Mutating a nanobody against a nitroreductase domain-containing protein

The target was a nitroreductase domain-containing protein, possibly a single domain of it. The site combined helical surface with neighbouring loops and a little strand, mixing hydrophobic and charged side chains. The binder was a nanobody (VHH).

Target sequence: MPDIFDVLSERRSIRSYTGEEVSEDHLNIILEAACSAPSAGNLQAYEIVVVRDPDRKKLLARASYNQNFMINASVHLVFLSVPQRSSTRYGRRGAELYSLQDATIAATFAMLAAHALGYGTCWIGAFDDSKVMEVVKAPPDRRPVAIIVIGKTREVERPTRRRKMESFVFSEVHGAPFVHKPTMPKLLREGC

Starting nanobody: QVQLVESGGGLVQAGGSLRLACIASGRTFSDYDMAWFRQAPGKEREFVAAIGSFLGRPYYGESVKGRFTISRDNAKNTVYLQMNRLKPEDTAVYFCAAQPSSSPGFNLADYYDFWGQGTQVTVSS

All structures and effects on binding here were computed, so they are plausible guesses rather than measurements. Residues are numbered sequentially along each chain, not by an antibody scheme.

The starting nanobody relied mainly on two of its binding loops, CDR2 and CDR3. In CDR2, the backbone from Ser53 to Arg57 hydrogen-bonded to target Glu134, while binder Phe54 and Leu55 lay against target Leu59 and Val135. CDR3 ran along target residues Asp128 to Met133 and reached target Arg143. From CDR1, Asp33 hydrogen-bonded to target Ser130. Every mutation was made in the nanobody, and each variant was built on and compared with the best design so far, the incumbent.

The first variant, p.Phe106Tyr in CDR3, weakened the modelled interaction. The phenylalanine had rested on target Ser130 and Met133. Tyrosine kept those contacts and added a hydrogen bond to the Ser130 backbone. A hydroxyl must shed water to enter an interface, and the new bond perhaps failed to repay that cost. Phe106 stayed.

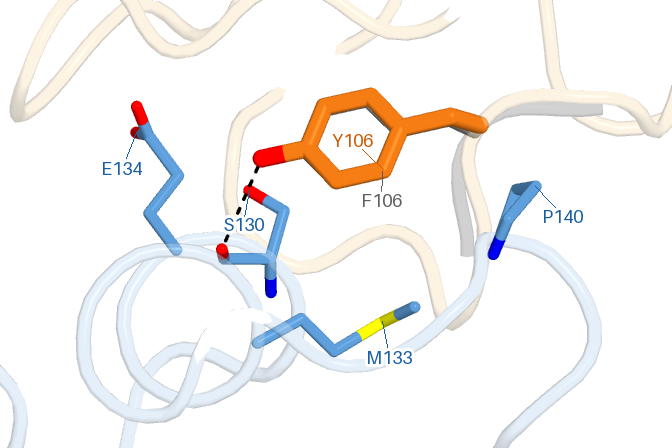
The p.Phe106Tyr mutation, with the old side chain in gray, the new one in orange and target Ser130, Met133, Glu134 and Pro140 in blue. These views use one predicted model apiece and draw its polar contacts as dashes; the discussion ignores those that don't recur across predictions.

With p.Phe54Asp in CDR2, the modelled interaction became far weaker. The ring had lain among target Leu59, Arg62, Lys131 and Val135, where aliphatic side chains and the hydrocarbon stems of basic ones offered a greasy surface. The variant could not be placed reliably on the target and was discarded. A short carboxylate probably could not cover that surface, despite the positive charges nearby.

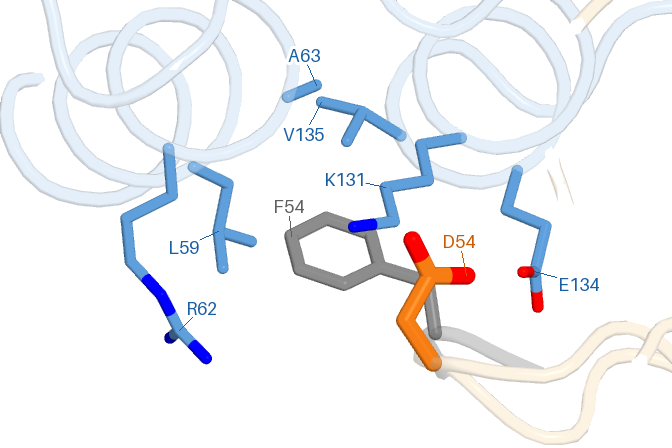
The p.Phe54Asp variant laid onto the incumbent's pose, beside target Leu59, Arg62, Lys131 and Val135.

At the same position, p.Phe54Gln also made the modelled interaction much weaker. Again, no dependable binding geometry emerged. Glutamine is neutral and longer than aspartate, so charge alone could not explain both results. The likelier common cause was loss of the large hydrophobic ring, which the incumbent retained.

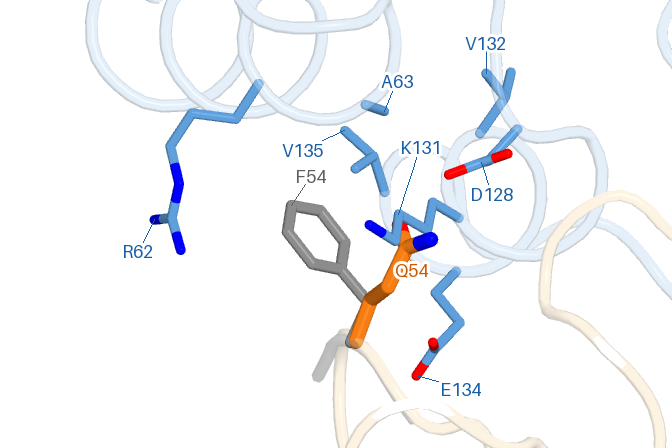
The p.Phe54Gln variant superimposed on the incumbent's pose, near target Arg62, Lys131, Glu134 and Val135.

The CDR3 mutation p.Leu108Val strengthened the modelled interaction. Leucine had leaned on target Arg143, whereas the shorter valine only grazed it. Reduced contact does not itself explain a gain, although a smaller side chain may have left the arginine or the loop more room to settle. This variant became the incumbent.

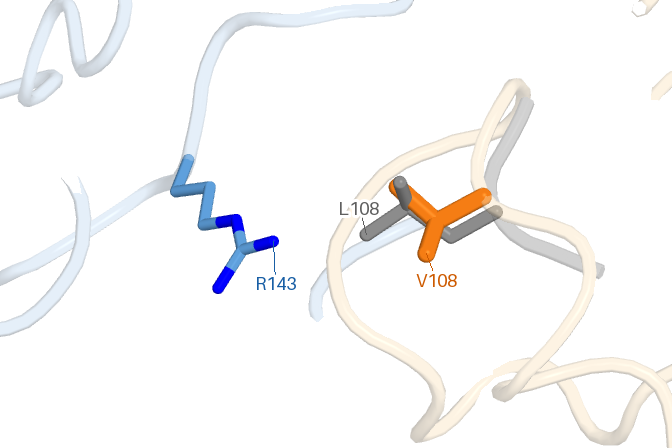
The p.Leu108Val mutation beside target Arg143.

Next, p.Arg57Thr in CDR2 was combined with p.Gly105Phe in CDR3, and the modelled interaction grew stronger. Binder Arg57 had touched target Glu134 and Lys137, bringing its positive charge close to the lysine's. Threonine removed that pairing, kept the backbone hydrogen bond and packing with Glu134, and added a side-chain hydrogen bond to it.

Binder Gly105 had only skimmed target Met133, Pro140 and Arg142, while phenylalanine settled against target Pro83, Asp141, Arg142 and Arg143. Elsewhere, binder Pro104 gained contact with target Asp129, and binder Phe106 with target Glu134. Relieved repulsion and broader packing were both plausible causes, but their shares could not be separated. Both mutations were carried forward.

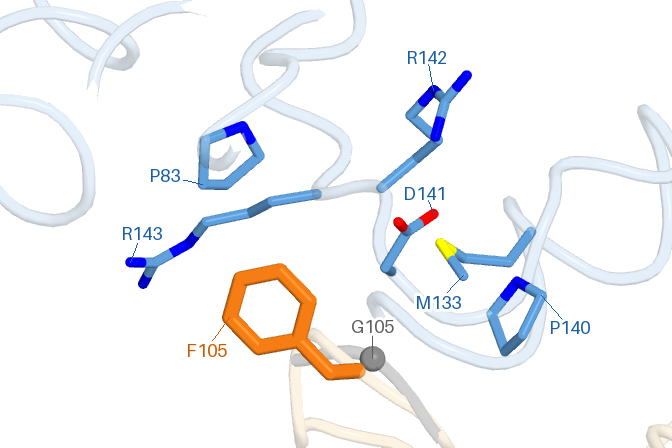
The p.Gly105Phe mutation among target Pro83, Met133, Pro140, Asp141, Arg142 and Arg143.

Another pair, p.Thr57Arg and p.Phe106Tyr, left the modelled interaction far weaker. The restored arginine lacked threonine's side-chain bond to target Glu134, though it hydrogen-bonded to the backbone of target Lys137 and Ala138. Tyrosine again bonded to the target Ser130 backbone, but gave up phenylalanine's packing with target Met133, Glu134 and Pro140 and its backbone bond to Pro140. Binder Ser53 also lost its bond to target Glu134, and binder Asn107 its contact with target Asp141. The earlier tyrosine result made position 106 a suspect, but either mutation could have contributed, and neither was kept.

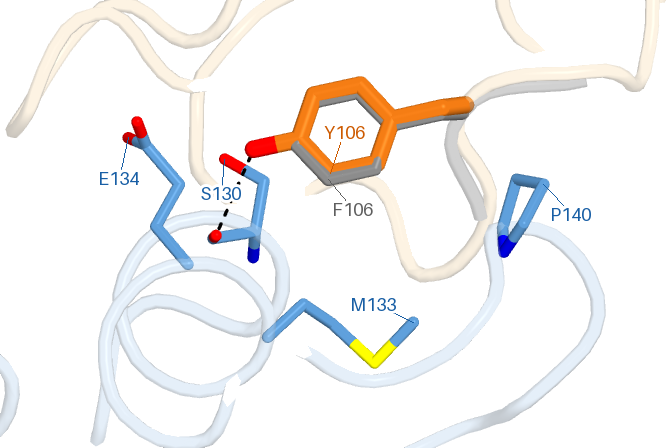
The p.Phe106Tyr mutation from this pair, with target Ser130, Met133, Glu134 and Pro140.

The modelled interaction weakened sharply with p.Pro104Arg in CDR3. Proline had fitted against target Asp129 and Arg143. Arginine kept only the Arg143 contact, placing like charges together. Binder Ser101 also lost its packing with target Asp128 and its backbone bond to target Asp129, and binder Phe105 left target Pro83. Repulsion and the loss of proline's rigidity may both have unsettled the loop. Pro104 remained.

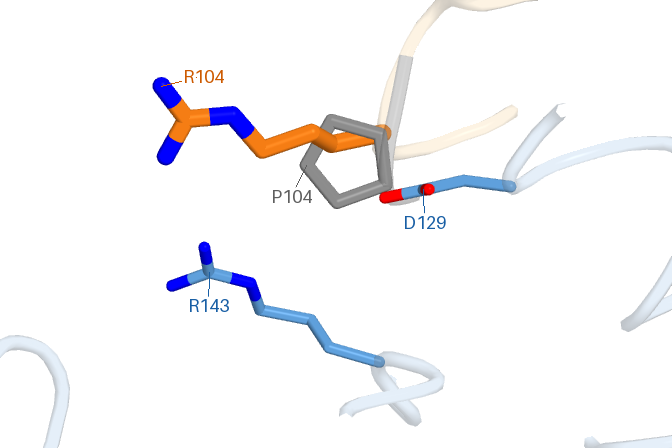
The p.Pro104Arg mutation near target Asp129 and Arg143.

Back in CDR2, p.Leu55His gave a much weaker modelled interaction and was dropped. Like leucine, histidine touched target Glu134 and Val135 and made a backbone hydrogen bond to Glu134, so the contacts did not explain the result. Possibly the polar ring was a poorer neighbour for the hydrophobic valine.

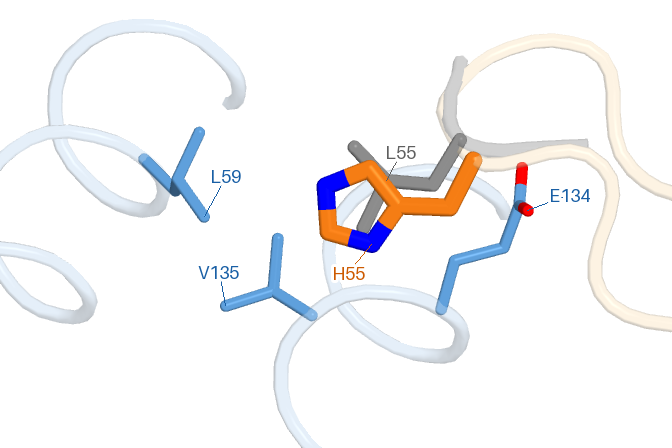
The p.Leu55His mutation with target Leu59, Glu134 and Val135.

After p.Tyr59Pro, also in CDR2, the modelled interaction was far weaker. Tyrosine had lain against target Pro140, a common pairing of aromatic and proline rings, but the variant yielded no trustworthy arrangement of the complex. Proline removes the aromatic surface and the backbone NH and restricts backbone angles, so the damage may have involved the nanobody's own shape as well. Tyr59 was retained.

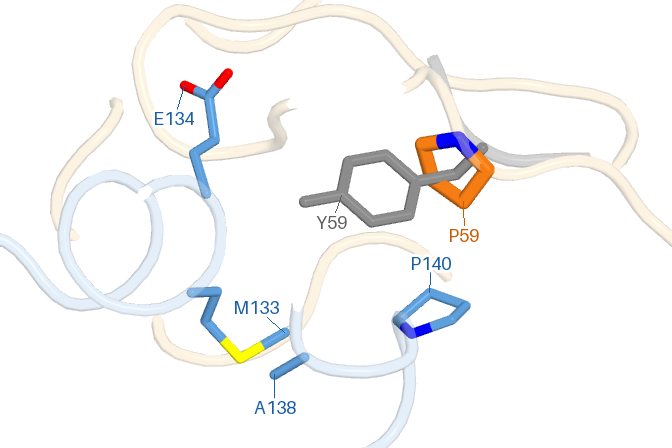
The p.Tyr59Pro variant laid onto the incumbent's pose, with target Met133, Glu134, Ala138 and Pro140.

In CDR3, p.Ser102Gly greatly weakened the modelled interaction. Serine had made only glancing contact with target Asp128 and Asp129, and glycine actually gained a backbone hydrogen bond to Asp128. However, neighbouring binder Ser101 lost its packing with target Asp128 and Lys131 and its backbone bond to target Asp129. Glycine's flexibility may have let this stretch adopt a less suitable shape. The incumbent was unchanged.

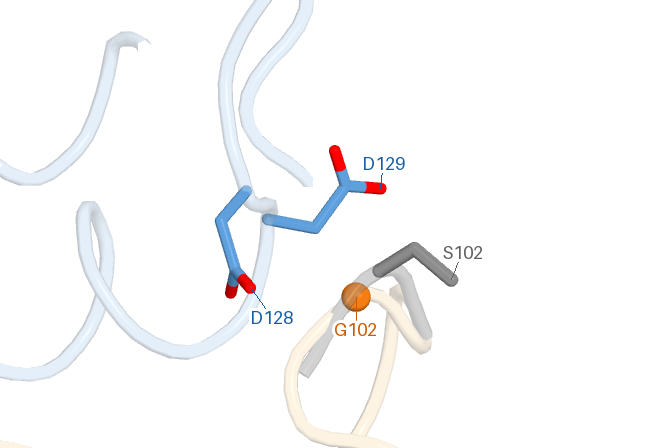
The p.Ser102Gly mutation beside target Asp128 and Asp129.

A variant carrying p.Asn107Thr in CDR3 had a weaker modelled interaction and was set aside. Asparagine had contacted target Pro140 and Asp141, whereas threonine reached only Pro140. Binder Phe105 meanwhile came away from target Pro83, Asp141 and Arg142, suggesting that the substitution had shifted the surrounding loop.

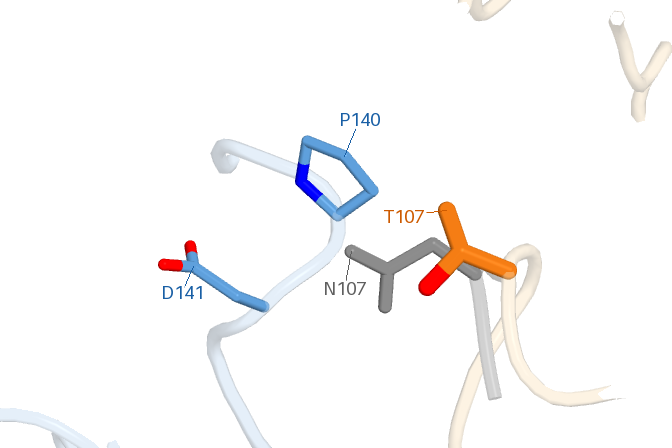
The p.Asn107Thr mutation next to target Pro140 and Asp141.

With p.Thr57His, the modelled interaction stayed about the same. Histidine preserved the backbone bond and packing with target Glu134, lost the side-chain hydrogen bond and picked up contact with target Lys137. Threonine's hydroxyl bond therefore seemed replaceable, at least by a mostly neutral residue offering other contacts. The incumbent kept Thr57.

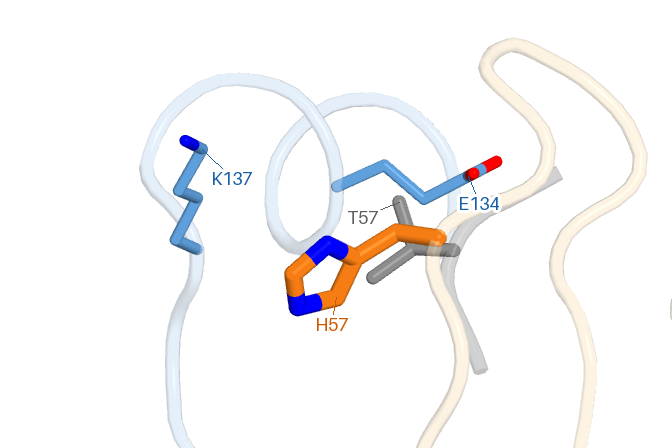
The p.Thr57His mutation with target Glu134 and Lys137.

Introducing p.Phe105Glu made the modelled interaction far weaker. The ring had spanned target Pro83 and Asp141 to Arg143, but glutamate engaged only Arg143, with which it formed a salt bridge. Binder Tyr111 gained a hydrogen bond to the same arginine. In exchange, binder Phe106 lost its packing with target Glu134 and Pro140, and binder Asn107 with target Asp141. The new polar bonds apparently could not replace broad packing, and Phe105 stayed.

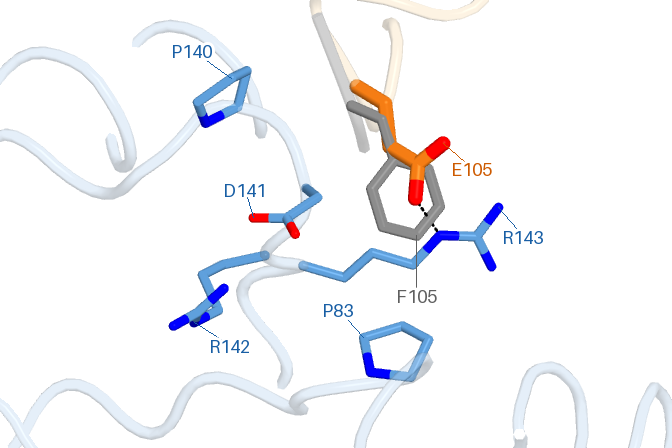
The p.Phe105Glu mutation among target Pro83, Pro140, Asp141, Arg142 and Arg143.

The modelled interaction became weaker with p.Asn107Tyr. Tyrosine touched target Pro140 and Asp141 as asparagine had, but binder Pro104 lost contact with target Asp129, and binder Phe106 with target Met133 and Glu134. Both replacements at position 107 had thus disturbed nearby residues, suggesting that asparagine, which was retained, helped CDR3 sit properly.

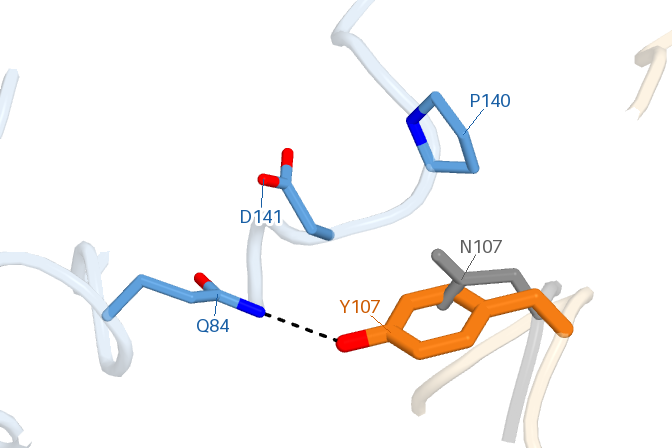
The p.Asn107Tyr mutation near target Gln84, Pro140 and Asp141.

Near the start of CDR3, p.Gln99Lys made the modelled interaction stronger. Glutamine had no consistent contact with the target, and lysine merely brushed target Ser130, so direct contacts explained little. The positive charge may have complemented acidic residues in the region, such as target Asp128 and Glu134 or binder Asp33. This variant became the incumbent.

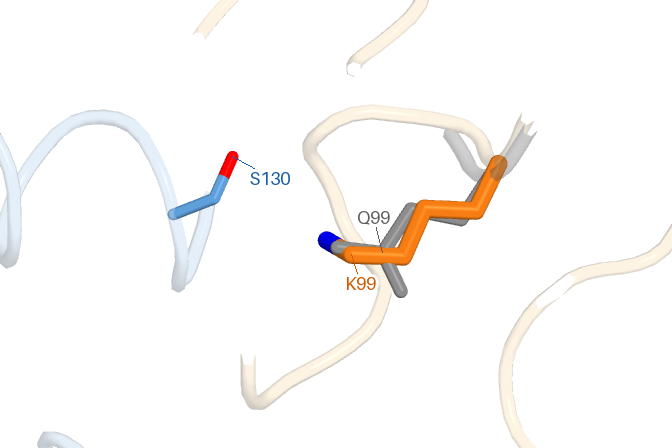
The p.Gln99Lys mutation beside target Ser130.

The CDR3 mutation p.Ser103Gly left the modelled interaction essentially unchanged and was not adopted. Serine and glycine alike made only faint contact with target Asp129 and Ser130. Unlike position 102, this position seemed to tolerate glycine, so sparse contact alone was a poor guide to which side chains could be removed.

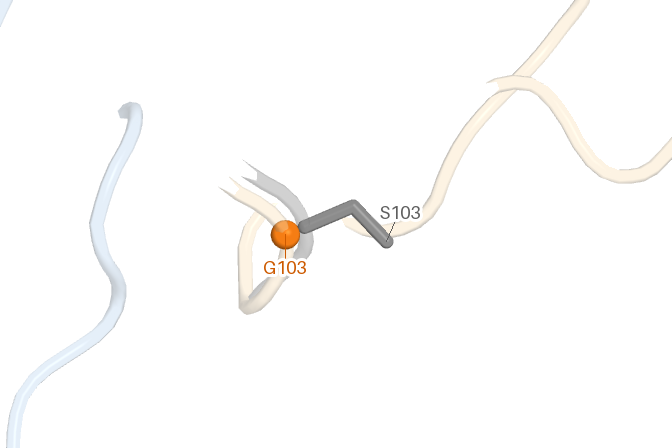
The p.Ser103Gly mutation, with no target residue close enough to be drawn.

The best design overall carried p.Arg57Thr, p.Gln99Lys, p.Gly105Phe and p.Leu108Val. Its modelled interaction was far stronger than that of the starting nanobody, and its interface was predicted with confidence.

Final nanobody: QVQLVESGGGLVQAGGSLRLACIASGRTFSDYDMAWFRQAPGKEREFVAAIGSFLGTPYYGESVKGRFTISRDNAKNTVYLQMNRLKPEDTAVYFCAAKPSSSPFFNVADYYDFWGQGTQVTVSS

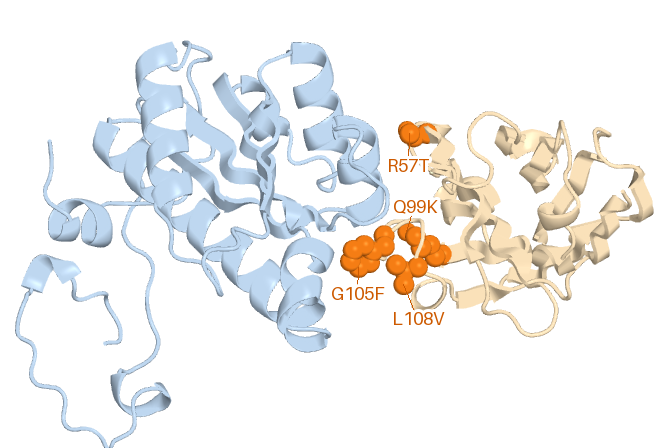
The whole final complex, with the target in pale blue, the binder in pale orange and the side chains that differ from the start as orange spheres.

Taken together, the predictions favored a binder that cradled target Glu134 with its CDR2 backbone and surrounded that anchor with hydrophobic packing. On the binder, this meant phenylalanine at 54 for the patch around target Leu59 and Val135, leucine at 55, and tyrosine at 59 against target Pro140. At binder position 57, near target Lys137, threonine and histidine served about equally well.

In CDR3, the predictions favored phenylalanine at 105 against target Pro83 and Asp141 to Arg143, and phenylalanine over tyrosine at 106 beside target Met133. Binder Ser101 supplied hydrogen bonds along target Asp128 to Ser130, while binder Ser102, Pro104 and Asn107 appeared to support the loop's fit. At the margins, lysine was preferred at binder position 99 and the smaller valine at 108. The changes to avoid were polar or charged replacements at the hydrophobic positions, arginine at 104 facing target Arg143, proline at 59 and glycine at 102. An added hydrogen bond or salt bridge did not improve predicted binding when the surrounding packing was lost.